The target is a Fido domain-containing protein from the DPANN group, or possibly one domain of it.

Target sequence: MLEKNEVIKMKKNGIIILDKEEIIETNKIFNSGKLINESLDFLEAKIKAKKLRKDIKESIAAIACIYWNEIIINHPFIDGNKRTSVEVMLNFLHSNNFRIKCEMNSLIYMSLKIANKDIPQEKLIAWVLEKLEARK

Starting nanobody, numbered sequentially rather than by an antibody scheme: QVQLVESGGGLVQAGGSLRLSCAASGSTVEFSYMGWYRQAPGKERELVAAIDDSGTEIYYADSVKGRFTISRDNAKNTVYLQMNSLKPEDTAVYYCAALEPGSPNFYWGQGTQVTVSS

The predicted pose of the binder on its target:
Amino acid sequence: MLEKNEVIKMKKNGIIILDKEEIIETNKIFNSGKLINESLDFLEAKIKAKKLRKDIKESIAAIACIYWNEIIINHPFIDGNKRTSVEVMLNFLHSNNFRIKCEMNSLIYMSLKIANKDIPQEKLIAWVLEKLEARK
Amino acid sequence: QVQLVESGGGLVQAGGSLRLSCAASGSTVEFSYMGWYRQAPGKERELVAAIDDSGTEIYYADSVKGRFTISRDNAKNTVYLQMNSLKPEDTAVYYCAALEPGSPNFYWGQGTQVTVSS
């Protein structure tokens, strides 16, 4: 019996990145974890290629929004994509010692705006950044 | 109906070069991401390189960094992979893939064989 979970497997300039398997495991909380496309590979590639902002907090907000937006928009799972996107984003923030200060209903409403393509990425980043705080 | 068609594969000696092309037909939409996967016999398919719609966010697998260059021509809906300093380990079927913007639609080419002999 050799189960050893490494929370910190990938880093991008000191930022902890969640991998494809962790996203799949998150969907299993809400659905089957079964993929209907390979967009998670491109999600990982996009995050690895992302040019970081000078401020670490701004970079964290930008990456959080990539997880949130791309999982909703590209619909990698049979079901549970909105709930998975939120949970993956929150797990990413937690792993990097941040949390988002808002009610869950706000995350649900913003997820609907993402799904309806009603919010530009920079506005989503600004919204997250405004509510982002360091954990202690 | 979107189809991705790869070309440019073949047999080459180690140290040589090949240029792969992948043209999308049946759509005028710019794909949000295009990329190249490869699959060697008995191995899992792996993403080798990817490029976003603007051409400014580019990913390479560690095994090909410095040797492979991905580029795209949005006017032609075509993505290219310039493969230099080829090694026998690069032998695989190479697949083009594309992600339709704002959609779960993910498209695959049928693959092109690249064989690198010593």
């Amino acid at each position: 019996m050799l189960e050893k979970n490494e929370v910190i497997k990938m880093k991008k300039n000191g930022i902890i990145i969640l991998d494809k398997e962790e996203i799949i495991e998150t969907n299993k909380i809400f659905n089957s974890g079964k993929l209907i496309n390979e967009s998670l590979d491109f999600l990982e590639a996009k995050i690895k290629a992302k040019k970081l902002r000078k401020d670490i907090k701004e970079s964290i907000a930008a990456i959080a929004c990539i997880y949130w937006n791309e999982i909703i928009i590209n619909h990698p799972f049979i079901d549970g994509n909105k709930r998975t996107s939120v949970e993956v984003m929150l797990n990413f923030l937690h792993s990097n010692n941040f949390r988002i200060k808002c009610e869950m209903n706000s995350l649900i409403y913003m997820s609907l705006k993402i799904a309806n393509k009603d919010i530009p990425q920079e506005k989503l980043i600004a919204w997250v950044l405004e509510k982002l705080e360091a954990r202690k | 109906q979107v189809q991705l068609v790869e070309s440019g594969g073949g047999l080459v000696q180690a140290g040589g070069s090949l240029r792969l092309s992948c043209a999308a037909s049946g759509s005028t939409v710019e794909f949000s991401y295009m990329g190249w996967y490869r699959q060697a016999p008995g191995k899992e398919r792996e993403l080798v390189a990817a490029i976003d719609d603007s051409g400014t966010e580019i990913y390479y697998a560690d095994s090909v960094k410095g040797r492979f260059t991905i580029s795209r021509d949005n006017a032609k809906n075509t993505v290219y992979l310039q493969m230099n300093s080829l090694k026998p380990e690069d032998t695989a079927v190479y697949y083009c893939a594309a992600l339709e913007p704002g959609s779960p639609n993910f498209y695959w080419g049928q693959g092109t064989q690249v064989t690198v002999s010593s």

All structures and outcomes here come from computation, and none reflects a measured affinity.

## Mutant 1: Y59M

Y59M, in the binder's CDR2, is predicted to weaken binding severely. In the starting design, our baseline, Tyr59 lies against the target's helical residues Ala45 and Lys48. With methionine there, the nanobody cannot be placed reliably. A thin, flexible chain is probably a poor substitute for a broad ring on this surface, and Tyr59 stays.

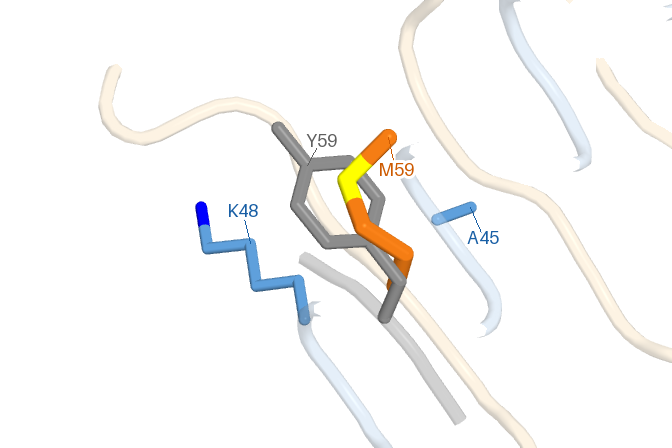
Y59M, with the old side chain in gray, the new one in orange, and target Ala45 and Lys48 in blue. Dashes in these pictures mark polar contacts in a single prediction; a bond that most other predictions lack is treated as absent in the text.

## Mutant 2: E57N/I58V/F106G

The combination E57N/I58V/F106G is computed to be highly unfavorable and is dropped. In the baseline's CDR2, Glu57 forms a salt bridge with target Lys50 and Ile58 grazes target Ala49, while Phe106 in CDR3 covers target Asn37, Glu38, Ser39 and Phe42. The mutant has no dependable binding mode. Losing the phenyl ring is the obvious suspect, but the three mutations cannot be separated here.

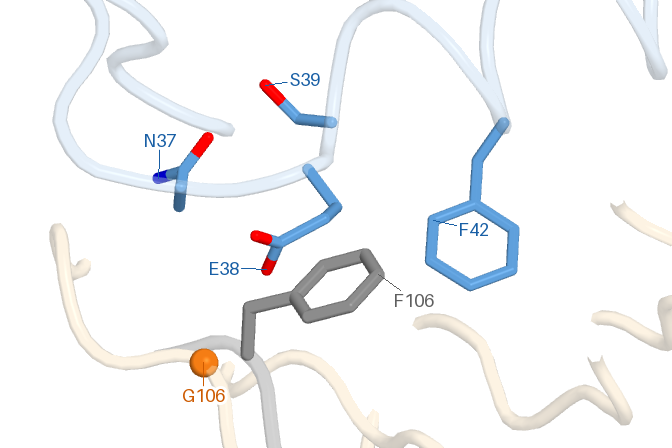
F106G beside target Asn37, Glu38, Ser39 and Phe42.

## Mutant 3: E57Y

E57Y is predicted to be neutral, so the baseline stands. The salt bridge gives way to a tyrosine resting against target Lys46 and Lys50, and contact with their long side chains may compensate for the lost charge pair. Elsewhere, binder Tyr37 loses contact with target Phe42, binder Phe106 leaves target Ser39, and the backbone hydrogen bond from binder Gly102 to target Lys117 disappears, all at no clear net cost.

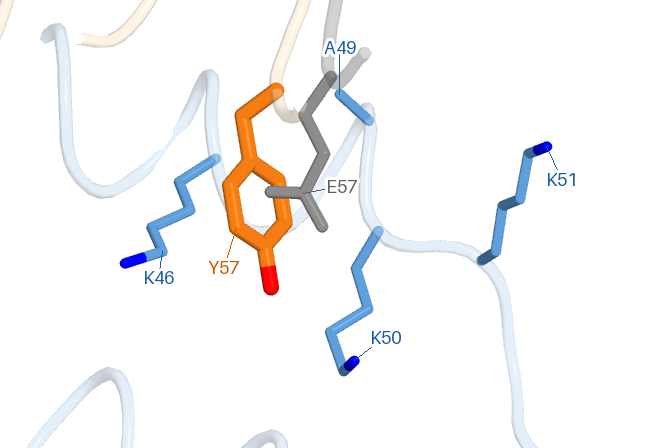
E57Y with target Lys46, Ala49, Lys50 and Lys51.

## Mutant 4: G102A

With G102A in CDR3, predicted binding is weaker, and glycine is retained. The backbone hydrogen bond to target Lys117 is replaced by only a glancing contact with target Ile73. Binder Pro104 also loses its backbone hydrogen bond to target Asn37, and binder Phe106 its contact with target Ser39. The added methyl seems to shift the loop while offering little in return.

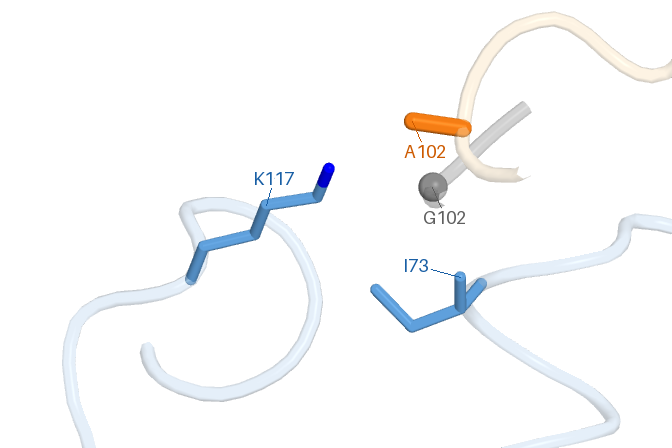
G102A near target Ile73 and Lys117.

## Mutant 5: G35L

G35L, in CDR1, is predicted to be very damaging and is not kept. Gly35 only just reaches target Phe42, and the leucine version yields no trustworthy complex. The likely reason is crowding: glycine leaves room for the target's ring, and a branched side chain would compete for that space.

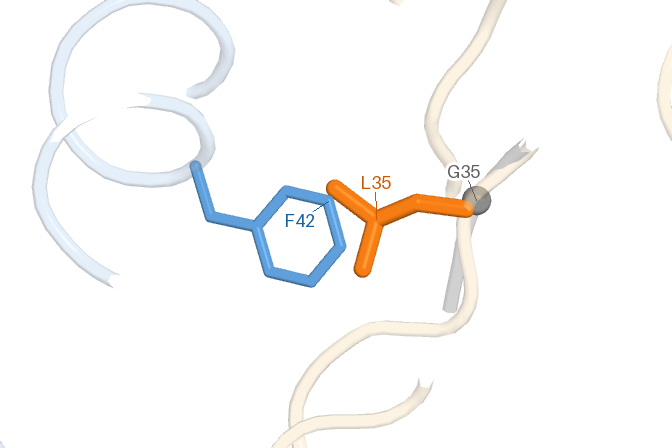
G35L laid onto the baseline's pose, next to target Phe42.

## Mutant 6: S54T/L99K/P104S

Predicted binding is far weaker for S54T/L99K/P104S, leaving the baseline unchanged. Ser54 in CDR2 has no consistent partner. In CDR3, Leu99 touches target Ser39, Phe42 and Asn74, and the Pro104 backbone hydrogen-bonds to target Asn37. No convincing arrangement emerges for the mutant. A charge beside the target's phenyl ring could be costly, as could a loop loosened by losing proline, but neither is tested alone.

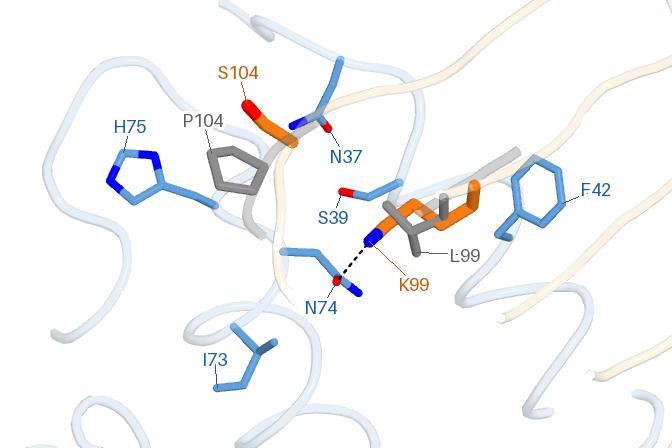
P104S and L99K among target Asn37, Ser39, Phe42, Ile73, Asn74 and His75.

## Mutant 7: F106Y

F106Y is predicted to be strongly deleterious, so phenylalanine remains. The original ring fits against target Asn37, Glu38, Ser39 and Phe42, and adding just a hydroxyl leaves the nanobody's placement uncertain. This suggests a close fit, with either no room or no hydrogen-bonding partner for an oxygen at the ring's tip.

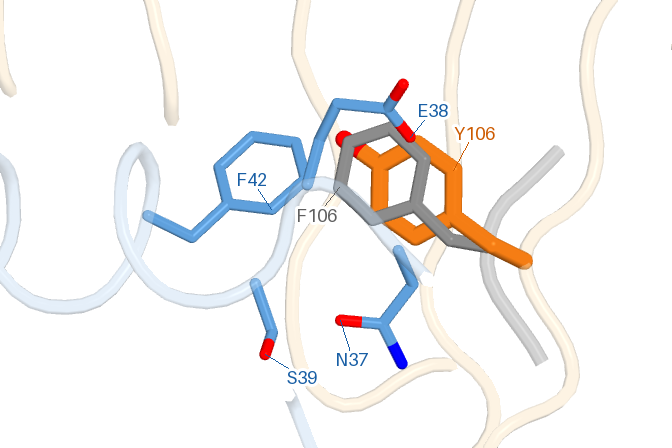
F106Y with target Asn37, Glu38, Ser39 and Phe42.

## Mutant 8: E57D

E57D is predicted to be tolerated, with no gain, and is not adopted. The shorter acid loses the salt bridge to target Lys50 and merely brushes target Lys46. Binder Gly102 also gives up its hydrogen bond to target Lys117. Taken with E57Y, this implies that the salt bridge contributes little, as is common for charge pairs exposed to water.

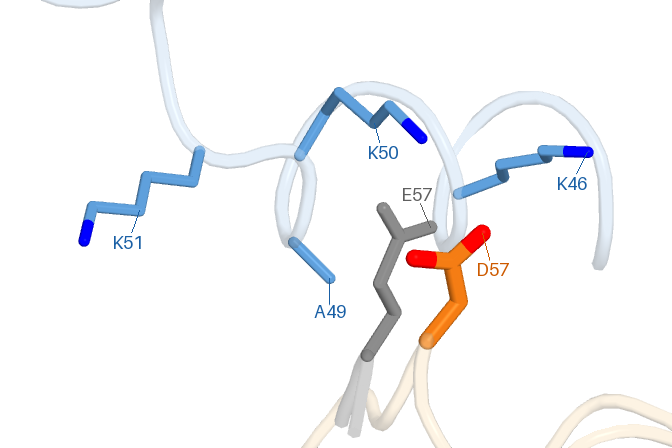
E57D alongside target Lys46, Ala49, Lys50 and Lys51.

## Mutant 9: Y33M

Y33M, in CDR1, is predicted to strengthen binding and becomes the baseline. Tyr33 contacts target Phe42 and Lys46, whereas methionine keeps only Phe42. In the binder's CDR3, Ser103 gains a backbone-to-backbone hydrogen bond with target Ile73, while Phe106 loses touch with target Asn37. The benefit may come from a less polar neighbor for the target's ring, from the resettled loop, or from both.

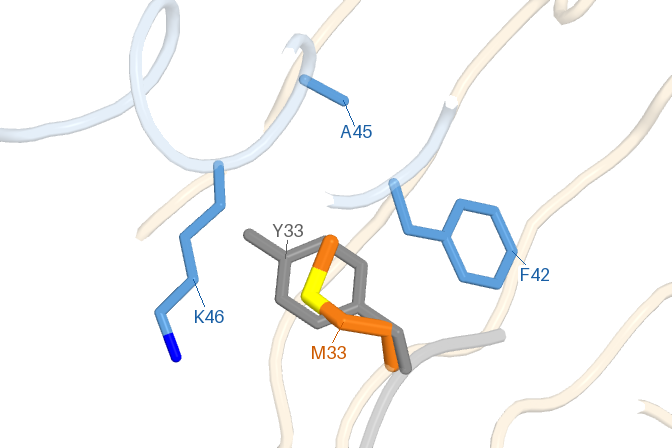
Y33M beside target Phe42, Ala45 and Lys46.

## Mutant 10: F106P

On the Met33 baseline, F106P is computed to be very unfavorable and is discarded. Phe106 here lies against target Glu38, Ser39 and Phe42, and the proline mutant cannot be positioned with any certainty. Proline lacks the phenyl group's reach and constrains the backbone, either of which could upset CDR3.

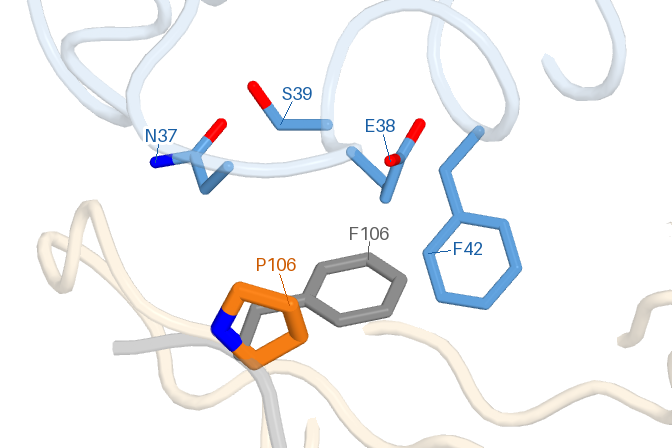
F106P laid onto the baseline's pose, with target Asn37, Glu38, Ser39 and Phe42.

## Mutant 11: F106N

F106N is predicted to weaken binding greatly, and Phe106 again stays. Asparagine reaches target Asn37 and Glu38 but gives up Ser39 and Phe42. The backbone hydrogen bonds from binder Gly102 to target Lys117 and from binder Ser103 to target Ile73 vanish too. Together, the substitutions at 106 suggest that a well-fitted nonpolar ring both covers the target and supports the rest of the loop.

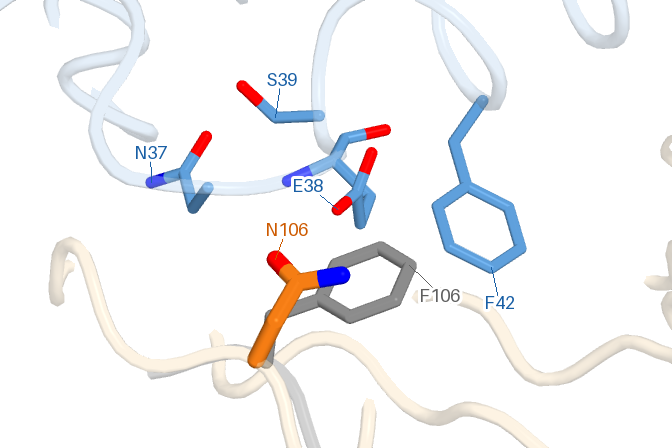
F106N near target Asn37, Glu38, Ser39 and Phe42.

## Mutant 12: M33F/E57Y/G102N

M33F/E57Y/G102N is predicted to be advantageous, and all three mutations enter the baseline. Phe33 keeps methionine's contact with target Phe42 and adds Lys46. Tyr57 gives up the salt bridge but still touches target Ala49 and Lys50, and it too reaches Lys46. Asn102 trades glycine's backbone hydrogen bond for packing against target Ile73 and Lys117. Meanwhile, binder Phe106 regains target Asn37, and binder Tyr37 loses target Phe42.

Broader aromatic coverage of the helix is a plausible explanation, but no single mutation can take the credit, and E57Y alone is predicted to be neutral in the starting design. Despite the G102A result, position 102 evidently need not be glycine, perhaps because asparagine makes contacts that alanine cannot.

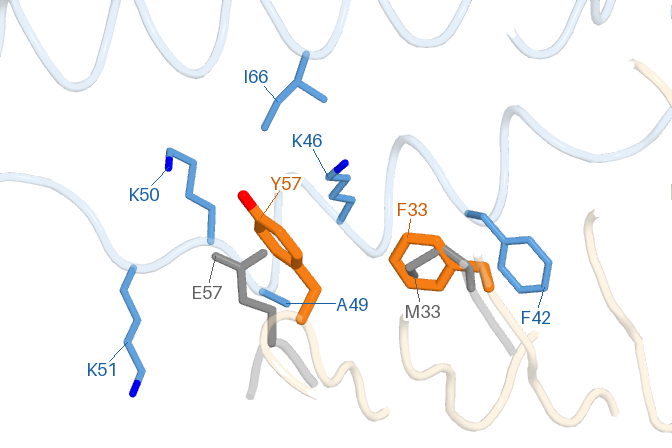
E57Y and M33F with target Phe42, Lys46, Ala49, Lys50, Lys51 and Ile66.

## Mutant 13: E100Q

Predicted binding is essentially unchanged by E100Q in CDR3, so Glu100 is kept. Acid and amide alike only skim target Asn74, which suggests that the charge matters little here. Binder Asn102 loses its contact with target Ile73 without an evident penalty.

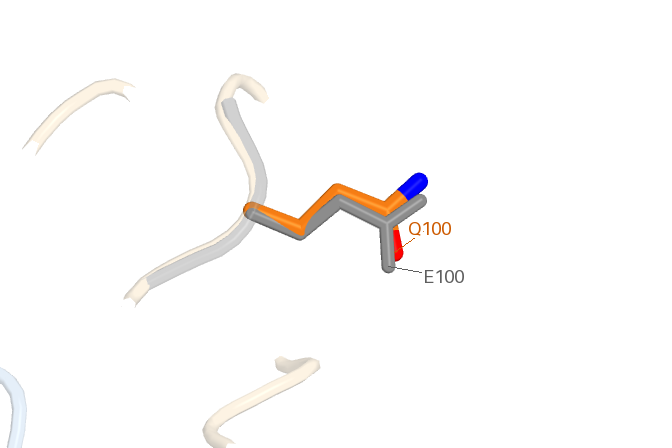
E100Q, with no target residue close enough to be drawn.

## Mutant 14: P101K

P101K, in CDR3, is predicted to be beneficial and joins the baseline. Neither proline nor lysine makes a persistent contact with the target. Binder Asn102 loses its packing against target Ile73, and binder Ser103 its backbone hydrogen bond to the same residue. The contacts therefore do not explain the gain, and altered loop flexibility or charge is only a guess.

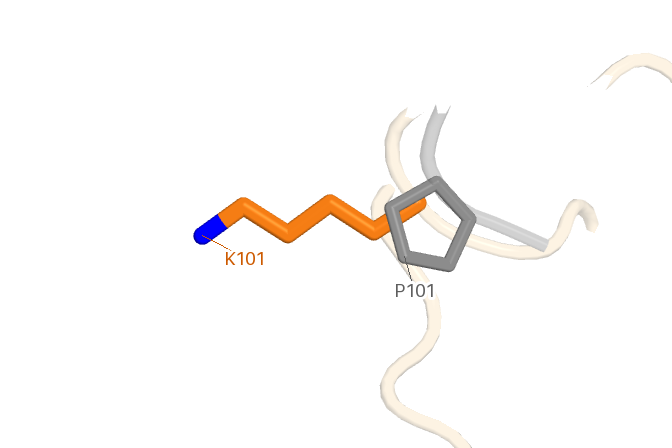
P101K, with no target residue near enough to show.

## Mutant 15: L99N

L99N is predicted to be neutral and is not carried forward. Leucine touches target Ser39, Phe42 and Asn74, while asparagine retains only Phe42, so the other contacts appear dispensable. An uncharged polar residue of similar size is accommodated, though that does not tell us whether lysine alone would be.

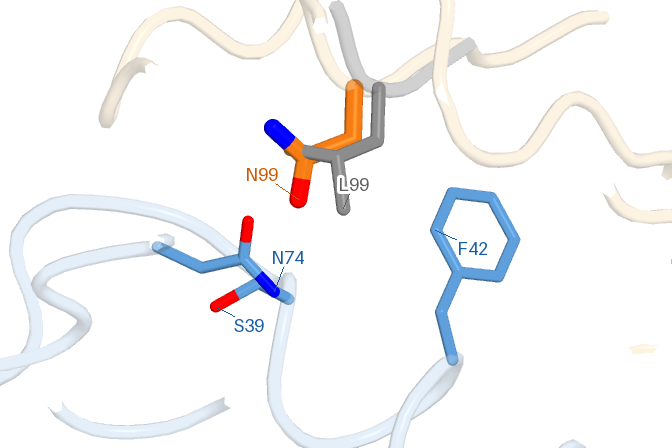
L99N beside target Ser39, Phe42 and Asn74.

## The resulting design

The best design is mutant 14, which differs from the start by Y33F/E57Y/P101K/G102N. Its predicted binding is far stronger than the starting nanobody's, and its interface is modelled with confidence.

Final sequence: QVQLVESGGGLVQAGGSLRLSCAASGSTVEFSFMGWYRQAPGKERELVAAIDDSGTYIYYADSVKGRFTISRDNAKNTVYLQMNSLKPEDTAVYYCAALEKNSPNFYWGQGTQVTVSS

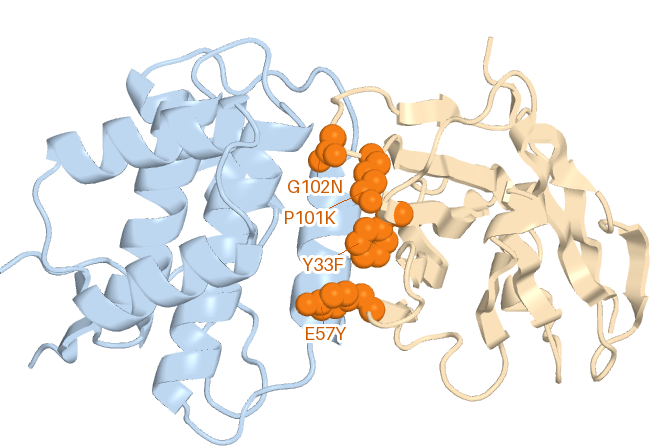
The whole final complex, with the target in pale blue, the binder in pale orange, and side chains that differ from the start as orange spheres.

## What this target wants from a binder

The predictions favor a largely nonpolar cradle around target Phe42, formed by binder Phe33, Leu47, Ala50, Leu99 and Phe106, with Gly35 apparently leaving room for the ring. Phenylalanine at 106 is the clearest preference. At 33, methionine is favored over tyrosine, and phenylalanine works as part of a combination. Position 99 accepts leucine or asparagine.

Along the helix, the favored design lays aromatic rings against the target's alanines and lysines. Binder Tyr59, on target Ala45 and Lys48, appears important, whereas position 57 takes an acid or tyrosine. In the binder's framework, Tyr37 hydrogen-bonds to target Asp41 and Trp108 meets target Glu38, though neither is tested by mutation. In CDR3, Asn102 meets target Lys117, Pro104 engages target Asn37 and His75, and lysine is favored over proline at 101 for reasons the contacts leave open.

The predictions argue against bulk at binder position 35, methionine at 59, alanine at 102, and every tested replacement of Phe106, even tyrosine.